The starting design is an antibody Fv that sits with both variable domains against a bacterial helix-turn-helix protein. VH lies mainly along one helix, while VL covers the loop after it and reaches toward another helix.

Target sequence: MNNDLEILGDNIRIERAKRKLTQEQLAEMCGSMSGQHLGKIEKGEIDIRTTTLFAILRALDCDLKDLIDLRGEKNGKS

Starting design: VH: QVQLVQSGAEVKKPGASVKVSCKAFGYTFTDYLIHWVRQAPGQGLEWVGWILPNLDITRYAQKFQGRVTMTRDTSISTAYMELSRLRSDDTAVYYCARTGFDGDDLSISWGQGTMVTVSS VL: DIQMTQSPSSVSASVGDRVTIACQASQYILDNLNWYQQRPGKAPQLLIYAASNLASGVPSRFSGSGSGTDFTLTINSLQPEDFATYYCQQLSSIPRTFGGGTKLEIK

Binder residues are marked VH or VL and numbered sequentially along each chain; unmarked residues belong to the target. The structures are computed, as is every outcome, which comes from comparing predicted interfaces rather than from measurement.

At the centre of the site, target Glu28 hydrogen-bonds with VH His35 and VH Thr99 and rests against VH Leu33. VL Arg96 bonds to the backbone of Glu28 and Met29, and VH Trp50 lies against Met29. VH Phe101 covers Glu24, Met33 and Ser34, while VL Tyr28 and VL Leu30 reach Thr51 and Arg49, respectively. This design is the first baseline, and each variant is built on and compared with the baseline of the moment.

What does VH G103Y do, placing a large aromatic ring where a CDR-H3 glycine only grazes Ser34 and Gln36? Predicted binding is about the same, and the baseline stays. The tyrosine merely brushes Ser34, so it seems to find no pocket to fill. A new hydrogen bond from VL Tyr28 to Arg49 brings no evident benefit.

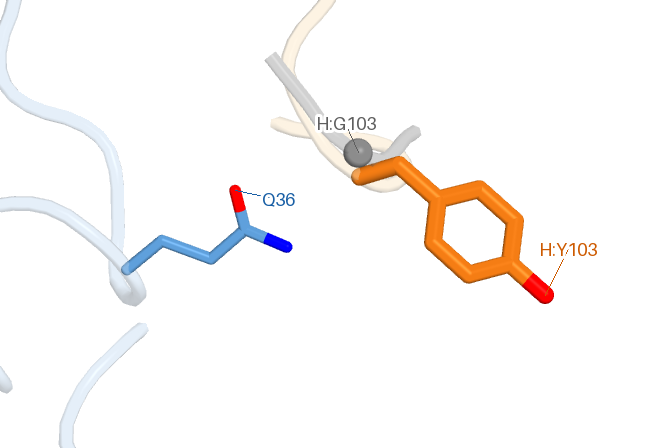
VH G103Y beside target Gln36, with the old side chain in gray, the new one in orange and the target in blue. The close-ups each come from a single predicted structure, whose polar contacts are dashed; the description keeps to bonds found in a majority of the models.

How does VL R96I fare, given that the arginine hydrogen-bonds to the backbone of Glu28 and Met29? Predicted binding is weaker, so the arginine stays. The variant cannot be placed on the target with confidence. Backbone carbonyls near the end of a helix are natural partners for arginine, and an isoleucine side chain has no hydrogen bond to offer them, which probably explains the loss.

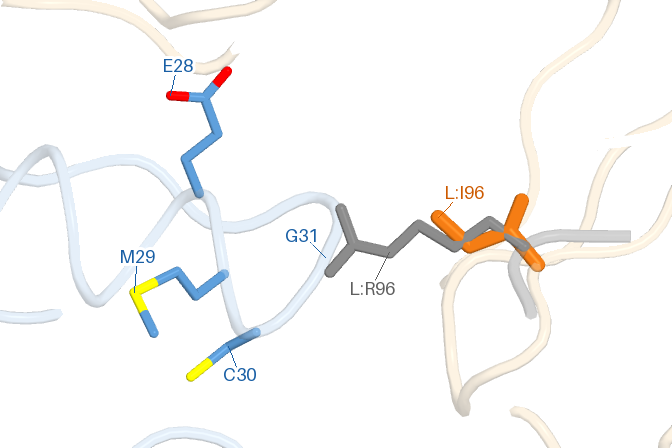
VL R96I with target Glu28, Met29, Cys30 and Gly31.

What follows from VH F101P+I108E together with VL R96F? The original phenylalanine lies against Glu24, Met33 and Ser34 and bonds to Glu24 through its backbone, the isoleucine has no lasting target contact, and the arginine holds the helix end. The modelled interface deteriorates, and the set is dropped. No reliable pose emerges. Proline lacks a backbone NH and phenylalanine lacks arginine's donors, so either could hurt, but this variant cannot apportion the damage.

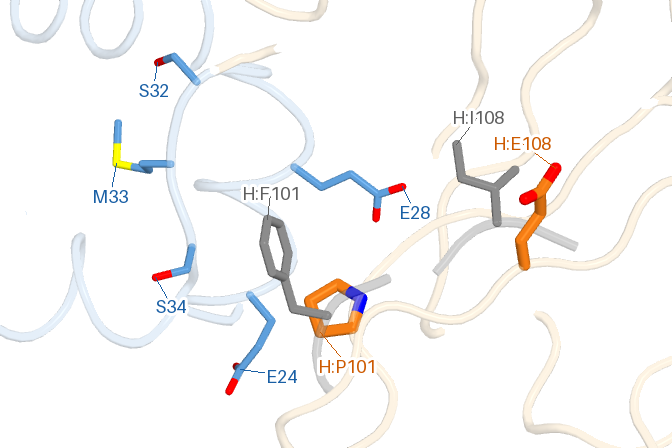
VH F101P+I108E with target Glu24, Glu28 and Ser32 to Ser34.

What happens with VH L33A+N54D+F101G, which alters the leucine against Glu28, an asparagine at the fringe of Gln25 and the same phenylalanine? The combination is predicted to diminish binding and is not kept. Its placement is again uncertain. Lost packing and a more flexible CDR-H3 are plausible causes, though the added negative charge may also contribute.

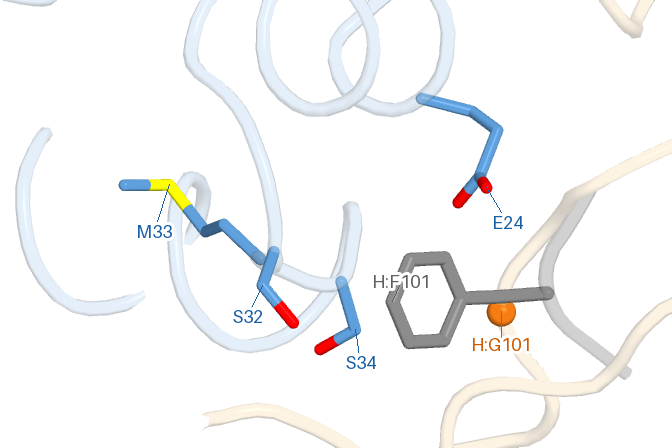
VH F101G with target Glu24, Ser32, Met33 and Ser34.

What is the effect of VL S93I, at a CDR-L3 serine with no steady hold on the target? The modelled interaction gets stronger, and this variant becomes the baseline. The isoleucine rests against Arg58, and VH Thr99 now also packs against Glu28. Arginine has a hydrocarbon stem beneath its charged tip, so a nonpolar neighbour may help by covering it.

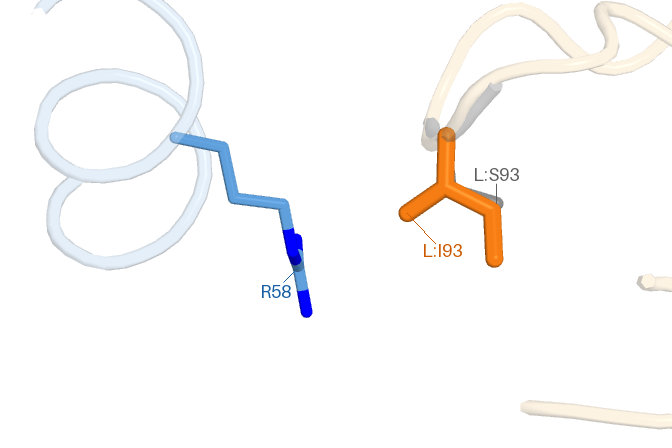
VL S93I with target Arg58.

How does the interface respond to VH L52I, which moves the branch point of a side chain lying on Gln25? Predicted binding hardly changes, and leucine is retained. The isoleucine meets Leu21 and Met29 instead. VH Asp31 shifts its backbone bond from Gln25 to Thr22, VH Thr30 takes over at Gln25, and VL Ile93 leaves Arg58. These exchanges appear to cancel.

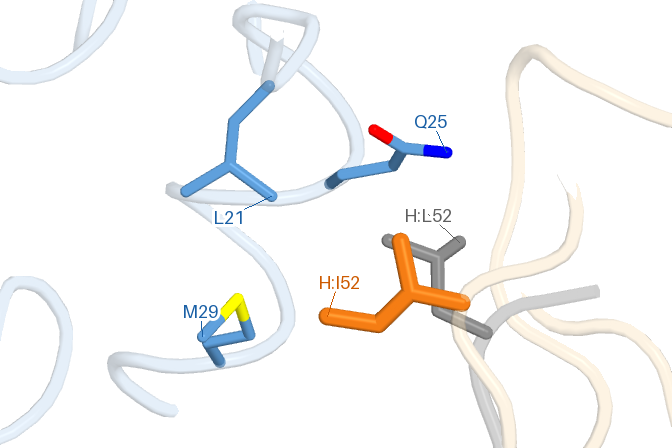
VH L52I among target Leu21, Gln25 and Met29.

What comes of VL L30D, which puts an acid in place of the leucine resting on Arg49? The modelled interaction holds level, so the baseline is unchanged. The aspartate keeps the packing and adds a salt bridge with Arg49. The attraction may only repay the cost of stripping water from the charged groups.

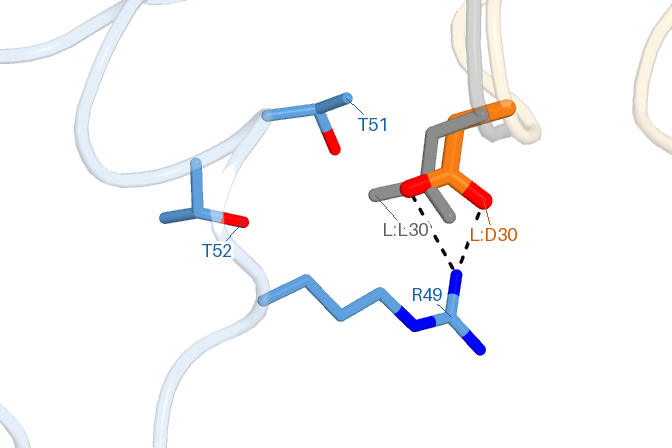
VL L30D with target Arg49, Thr51 and Thr52.

Next door, VL Asp31 only skims Ser32, so what does reversing its charge with D31R do? Predicted binding is much weaker, and the aspartate stays. The arginine makes no lasting target contact, while VL Asn34 gains a hydrogen bond to Ser32. These contacts do not explain so large a loss. Repulsion from the target's arginines or a disturbed CDR-L1 is possible.

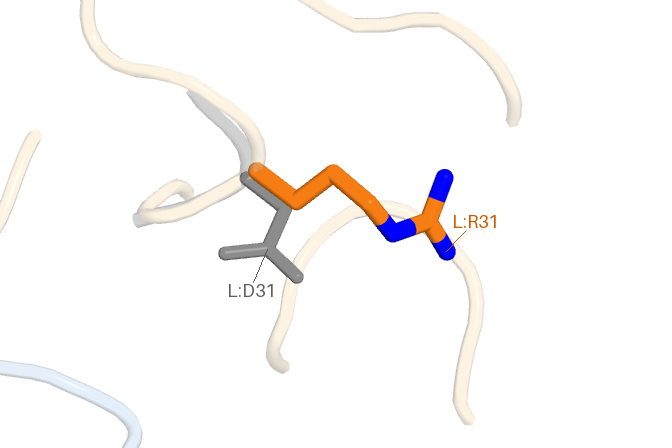
VL D31R, with no target residue near enough to draw.

What does VH F101Q do to a position whose ring, in the current baseline, leans on Ser34? The modelled interface is about as good as before, and the mutation is not carried forward. Glutamine hydrogen-bonds to the backbone of Gly35. CDR-H1 gains contacts with Glu24 and Gln25, while VH Leu55 loses Lys20 and VL Ile93 loses Arg58. A ring therefore seems dispensable here when other contacts compensate.

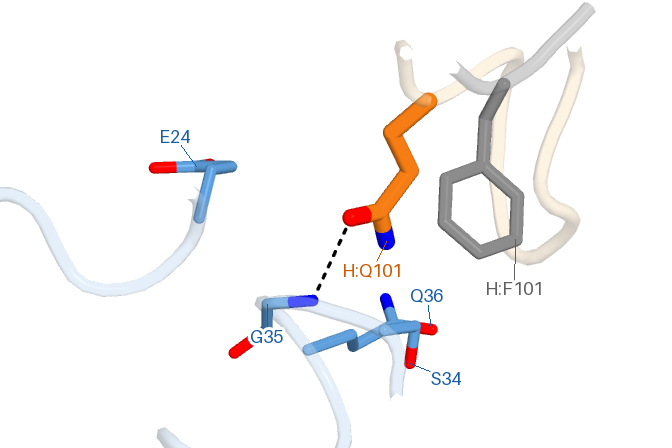
VH F101Q with target Glu24, Ser34, Gly35 and Gln36.

How does VL R96F behave alone, replacing the arginine bonded to the backbone of Glu28 and Met29? The modelled interaction gets weaker, and the baseline stands. The ring scarcely reaches Gly31. Despite some new contacts elsewhere, the arginine's bonds are gone, as is the one between VH His35 and Glu28. Taken with the isoleucine result, this suggests that nonpolar bulk cannot stand in for hydrogen-bond donors at this position.

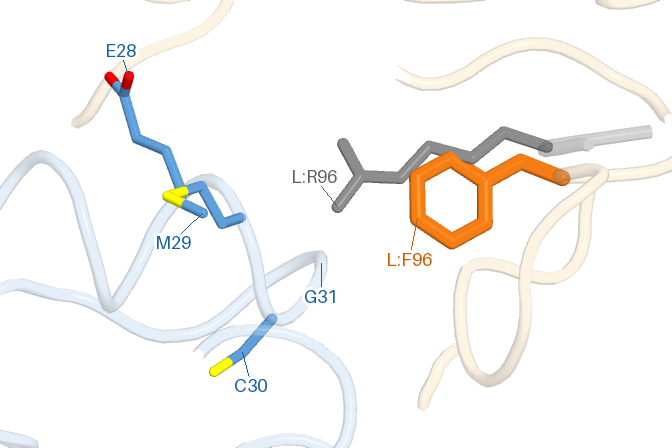
VL R96F with target Glu28, Met29, Cys30 and Gly31.

What results from VH L33F, which enlarges the side chain lying against Glu28? The modelled interface improves, making this the new baseline. The ring spans Gln25, Glu28 and Met29, on successive turns of the helix, and its broad face probably covers that surface more fully than leucine can. VL Ile93 slips off Arg58, so that contact does not appear essential.

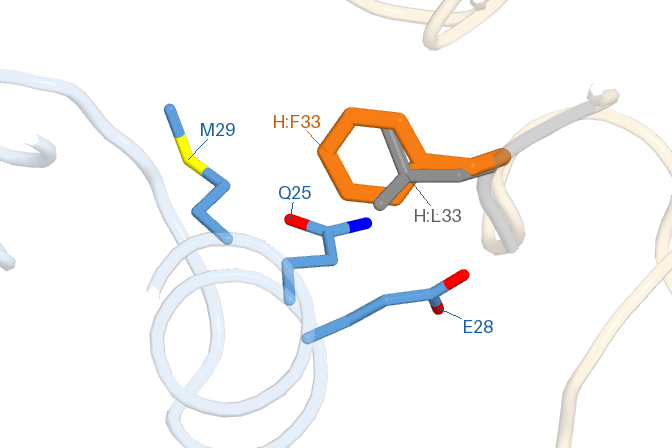
VH L33F with target Gln25, Glu28 and Met29.

On the other chain, what does VL L33I change, given that this leucine has only glancing contact with Ser32? Predicted binding is essentially unaltered, and leucine remains. The isoleucine is just as marginal to Ser32, so the swap probably presents much the same surface to the target.

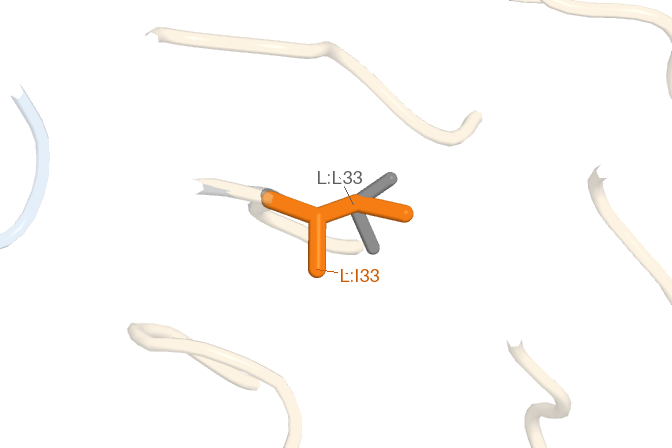
VL L33I, with no target residue within drawing range.

How do VH Y32H+F101W and VL S92L act together? Beforehand, the tyrosine lies on Glu24, the phenylalanine lies on Ser34, and the serine just brushes Arg58. The set is predicted to boost binding, and all three mutations enter the baseline. VH Trp101 covers Glu24, Met33 and Ser34 and bonds to Glu24 through its backbone, while VH His32 hardly meets Glu24. VL Leu92 and VL Leu30 settle on Thr51 in place of VL Tyr28, and VL Ile93 returns to Arg58. Broader packing by both domains is the likely reason, but no single mutation can take the credit.

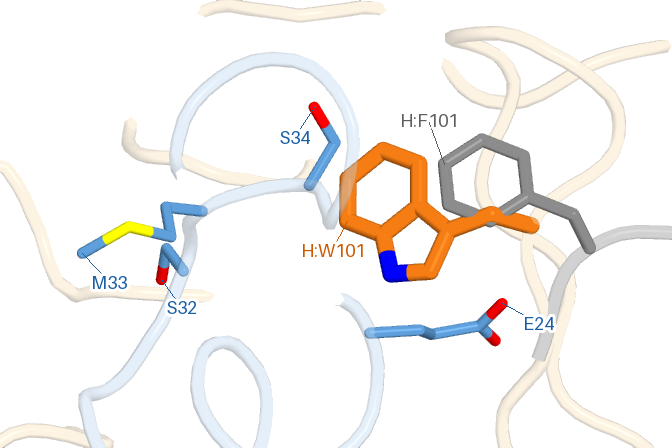
VH F101W with target Glu24, Ser32, Met33 and Ser34.

What if VL L92D then swaps the leucine on Thr51 for an acid? The modelled interaction gets far weaker, so leucine is kept. The aspartate forms a salt bridge with Arg58 but gives up Thr51. VL Leu30 also leaves Thr51, though VL Tyr28 returns to it, and VL Ile93 loses Arg58. This patch seems to favor nonpolar cover, and an ion pair may not offset the cost of burying a charge there.

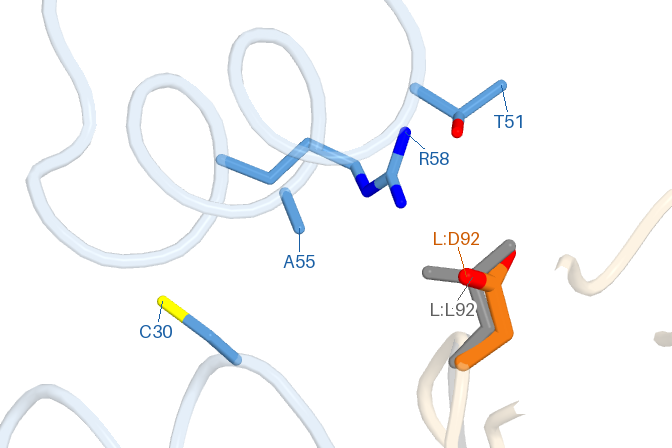
VL L92D with target Cys30, Thr51, Ala55 and Arg58.

What does VH D31V do to a residue that hydrogen-bonds to Gln25 through its backbone? Predicted binding stays roughly where it is, and the baseline keeps aspartate. Valine makes the same bond, while VH Leu55 loses touch with Leu21. Because the main chain supplies the bond, the identity of the side chain probably matters little.

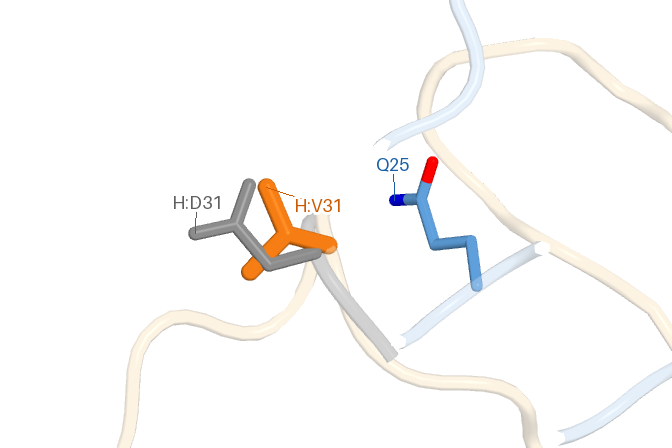
VH D31V with target Gln25.

What is the outcome of VH F33A+L55K+W101P? The phenylalanine spans Gln25, Glu28 and Met29, the leucine rests on Lys20 and Leu21, and the tryptophan engages Glu24, Met33 and Ser34. The modelled interface deteriorates sharply, and the variant is discarded. There is no trustworthy pose to inspect. Removing both rings, constraining CDR-H3 with proline and setting a positive charge near Lys20 could all contribute, in unknown shares.

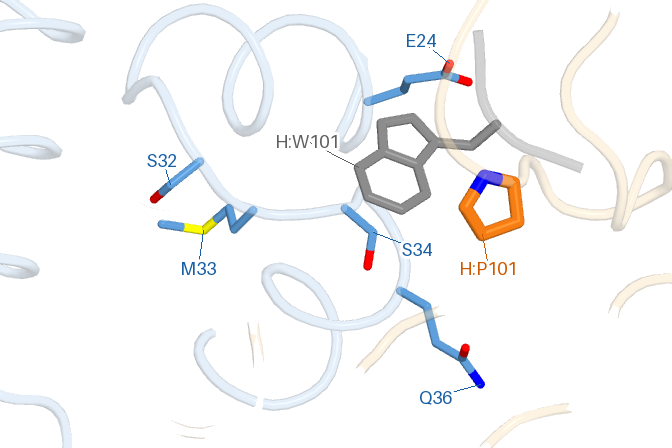
VH W101P with target Glu24, Ser32 to Ser34, and Gln36.

How does VH T30S fare, taking a methyl group from a threonine that only grazes Gln25? The modelled interaction is much the same, and threonine stays. The serine has no persistent target contact, so there was probably little to lose at this edge.

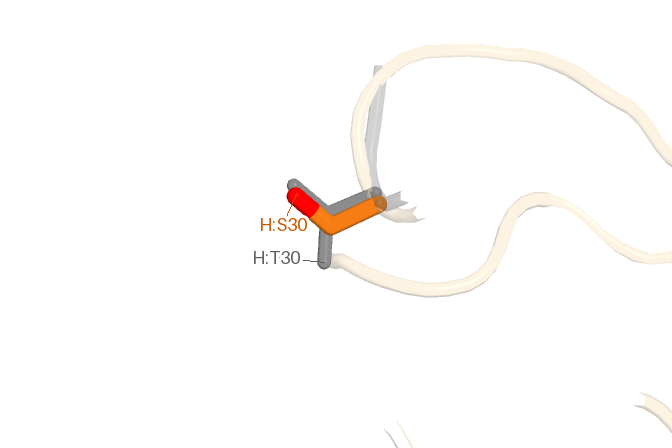
VH T30S, with no target residue close enough to show.

The best design overall carries VH Y32H+L33F+F101W and VL S92L+S93I. Its predicted binding is far stronger than that of the starting design, and its interface is modelled with confidence.

Final design: VH: QVQLVQSGAEVKKPGASVKVSCKAFGYTFTDHFIHWVRQAPGQGLEWVGWILPNLDITRYAQKFQGRVTMTRDTSISTAYMELSRLRSDDTAVYYCARTGWDGDDLSISWGQGTMVTVSS VL: DIQMTQSPSSVSASVGDRVTIACQASQYILDNLNWYQQRPGKAPQLLIYAASNLASGVPSRFSGSGSGTDFTLTINSLQPEDFATYYCQQLLIIPRTFGGGTKLEIK

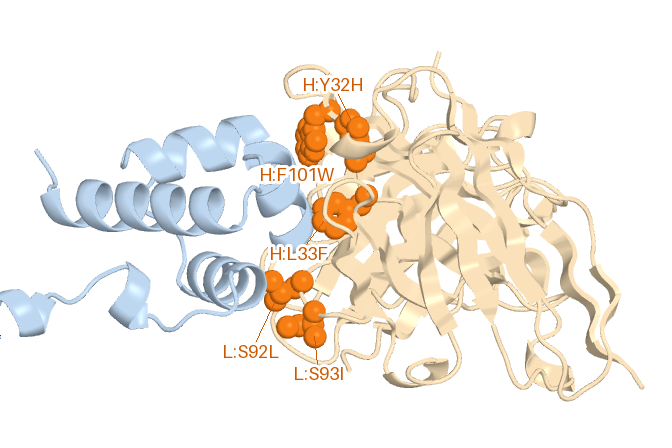
The whole final complex, with the target in pale blue, the binder in pale orange and the side chains that differ from the start as orange spheres.

The predictions favor a binder that holds the target helix around Glu28 with a polar core. VH His35 and VH Thr99 hydrogen-bond to Glu28, and VL position 96 is best served by arginine, which reaches the backbone of Glu28 and Met29. Around that core they favor broad nonpolar packing: an aromatic ring at VH position 33, supported by VH Trp50, VH Leu52 and VH Leu55. Tryptophan at VH position 101 bridges Glu24 and the loop at Met33 and Ser34, although its own contribution is not isolated and glutamine does about as well as phenylalanine. On the VL side, VL Asn32 and VL Leu91 hold the loop at Ser32 and Gly31, and aliphatic side chains at VL positions 92 and 93 suit Thr51 and Arg58.

The predictions argue against nonpolar replacements for VL Arg96, aspartate at VL position 92, arginine at VL position 31, and combinations that cut VH position 33 down to alanine or put glycine or proline at VH position 101. Conservative swaps at the rim change little. A new salt bridge is not enough in itself either: the one to Arg49 leaves predicted binding level, and the one to Arg58 comes with lost packing and a much weaker modelled interaction.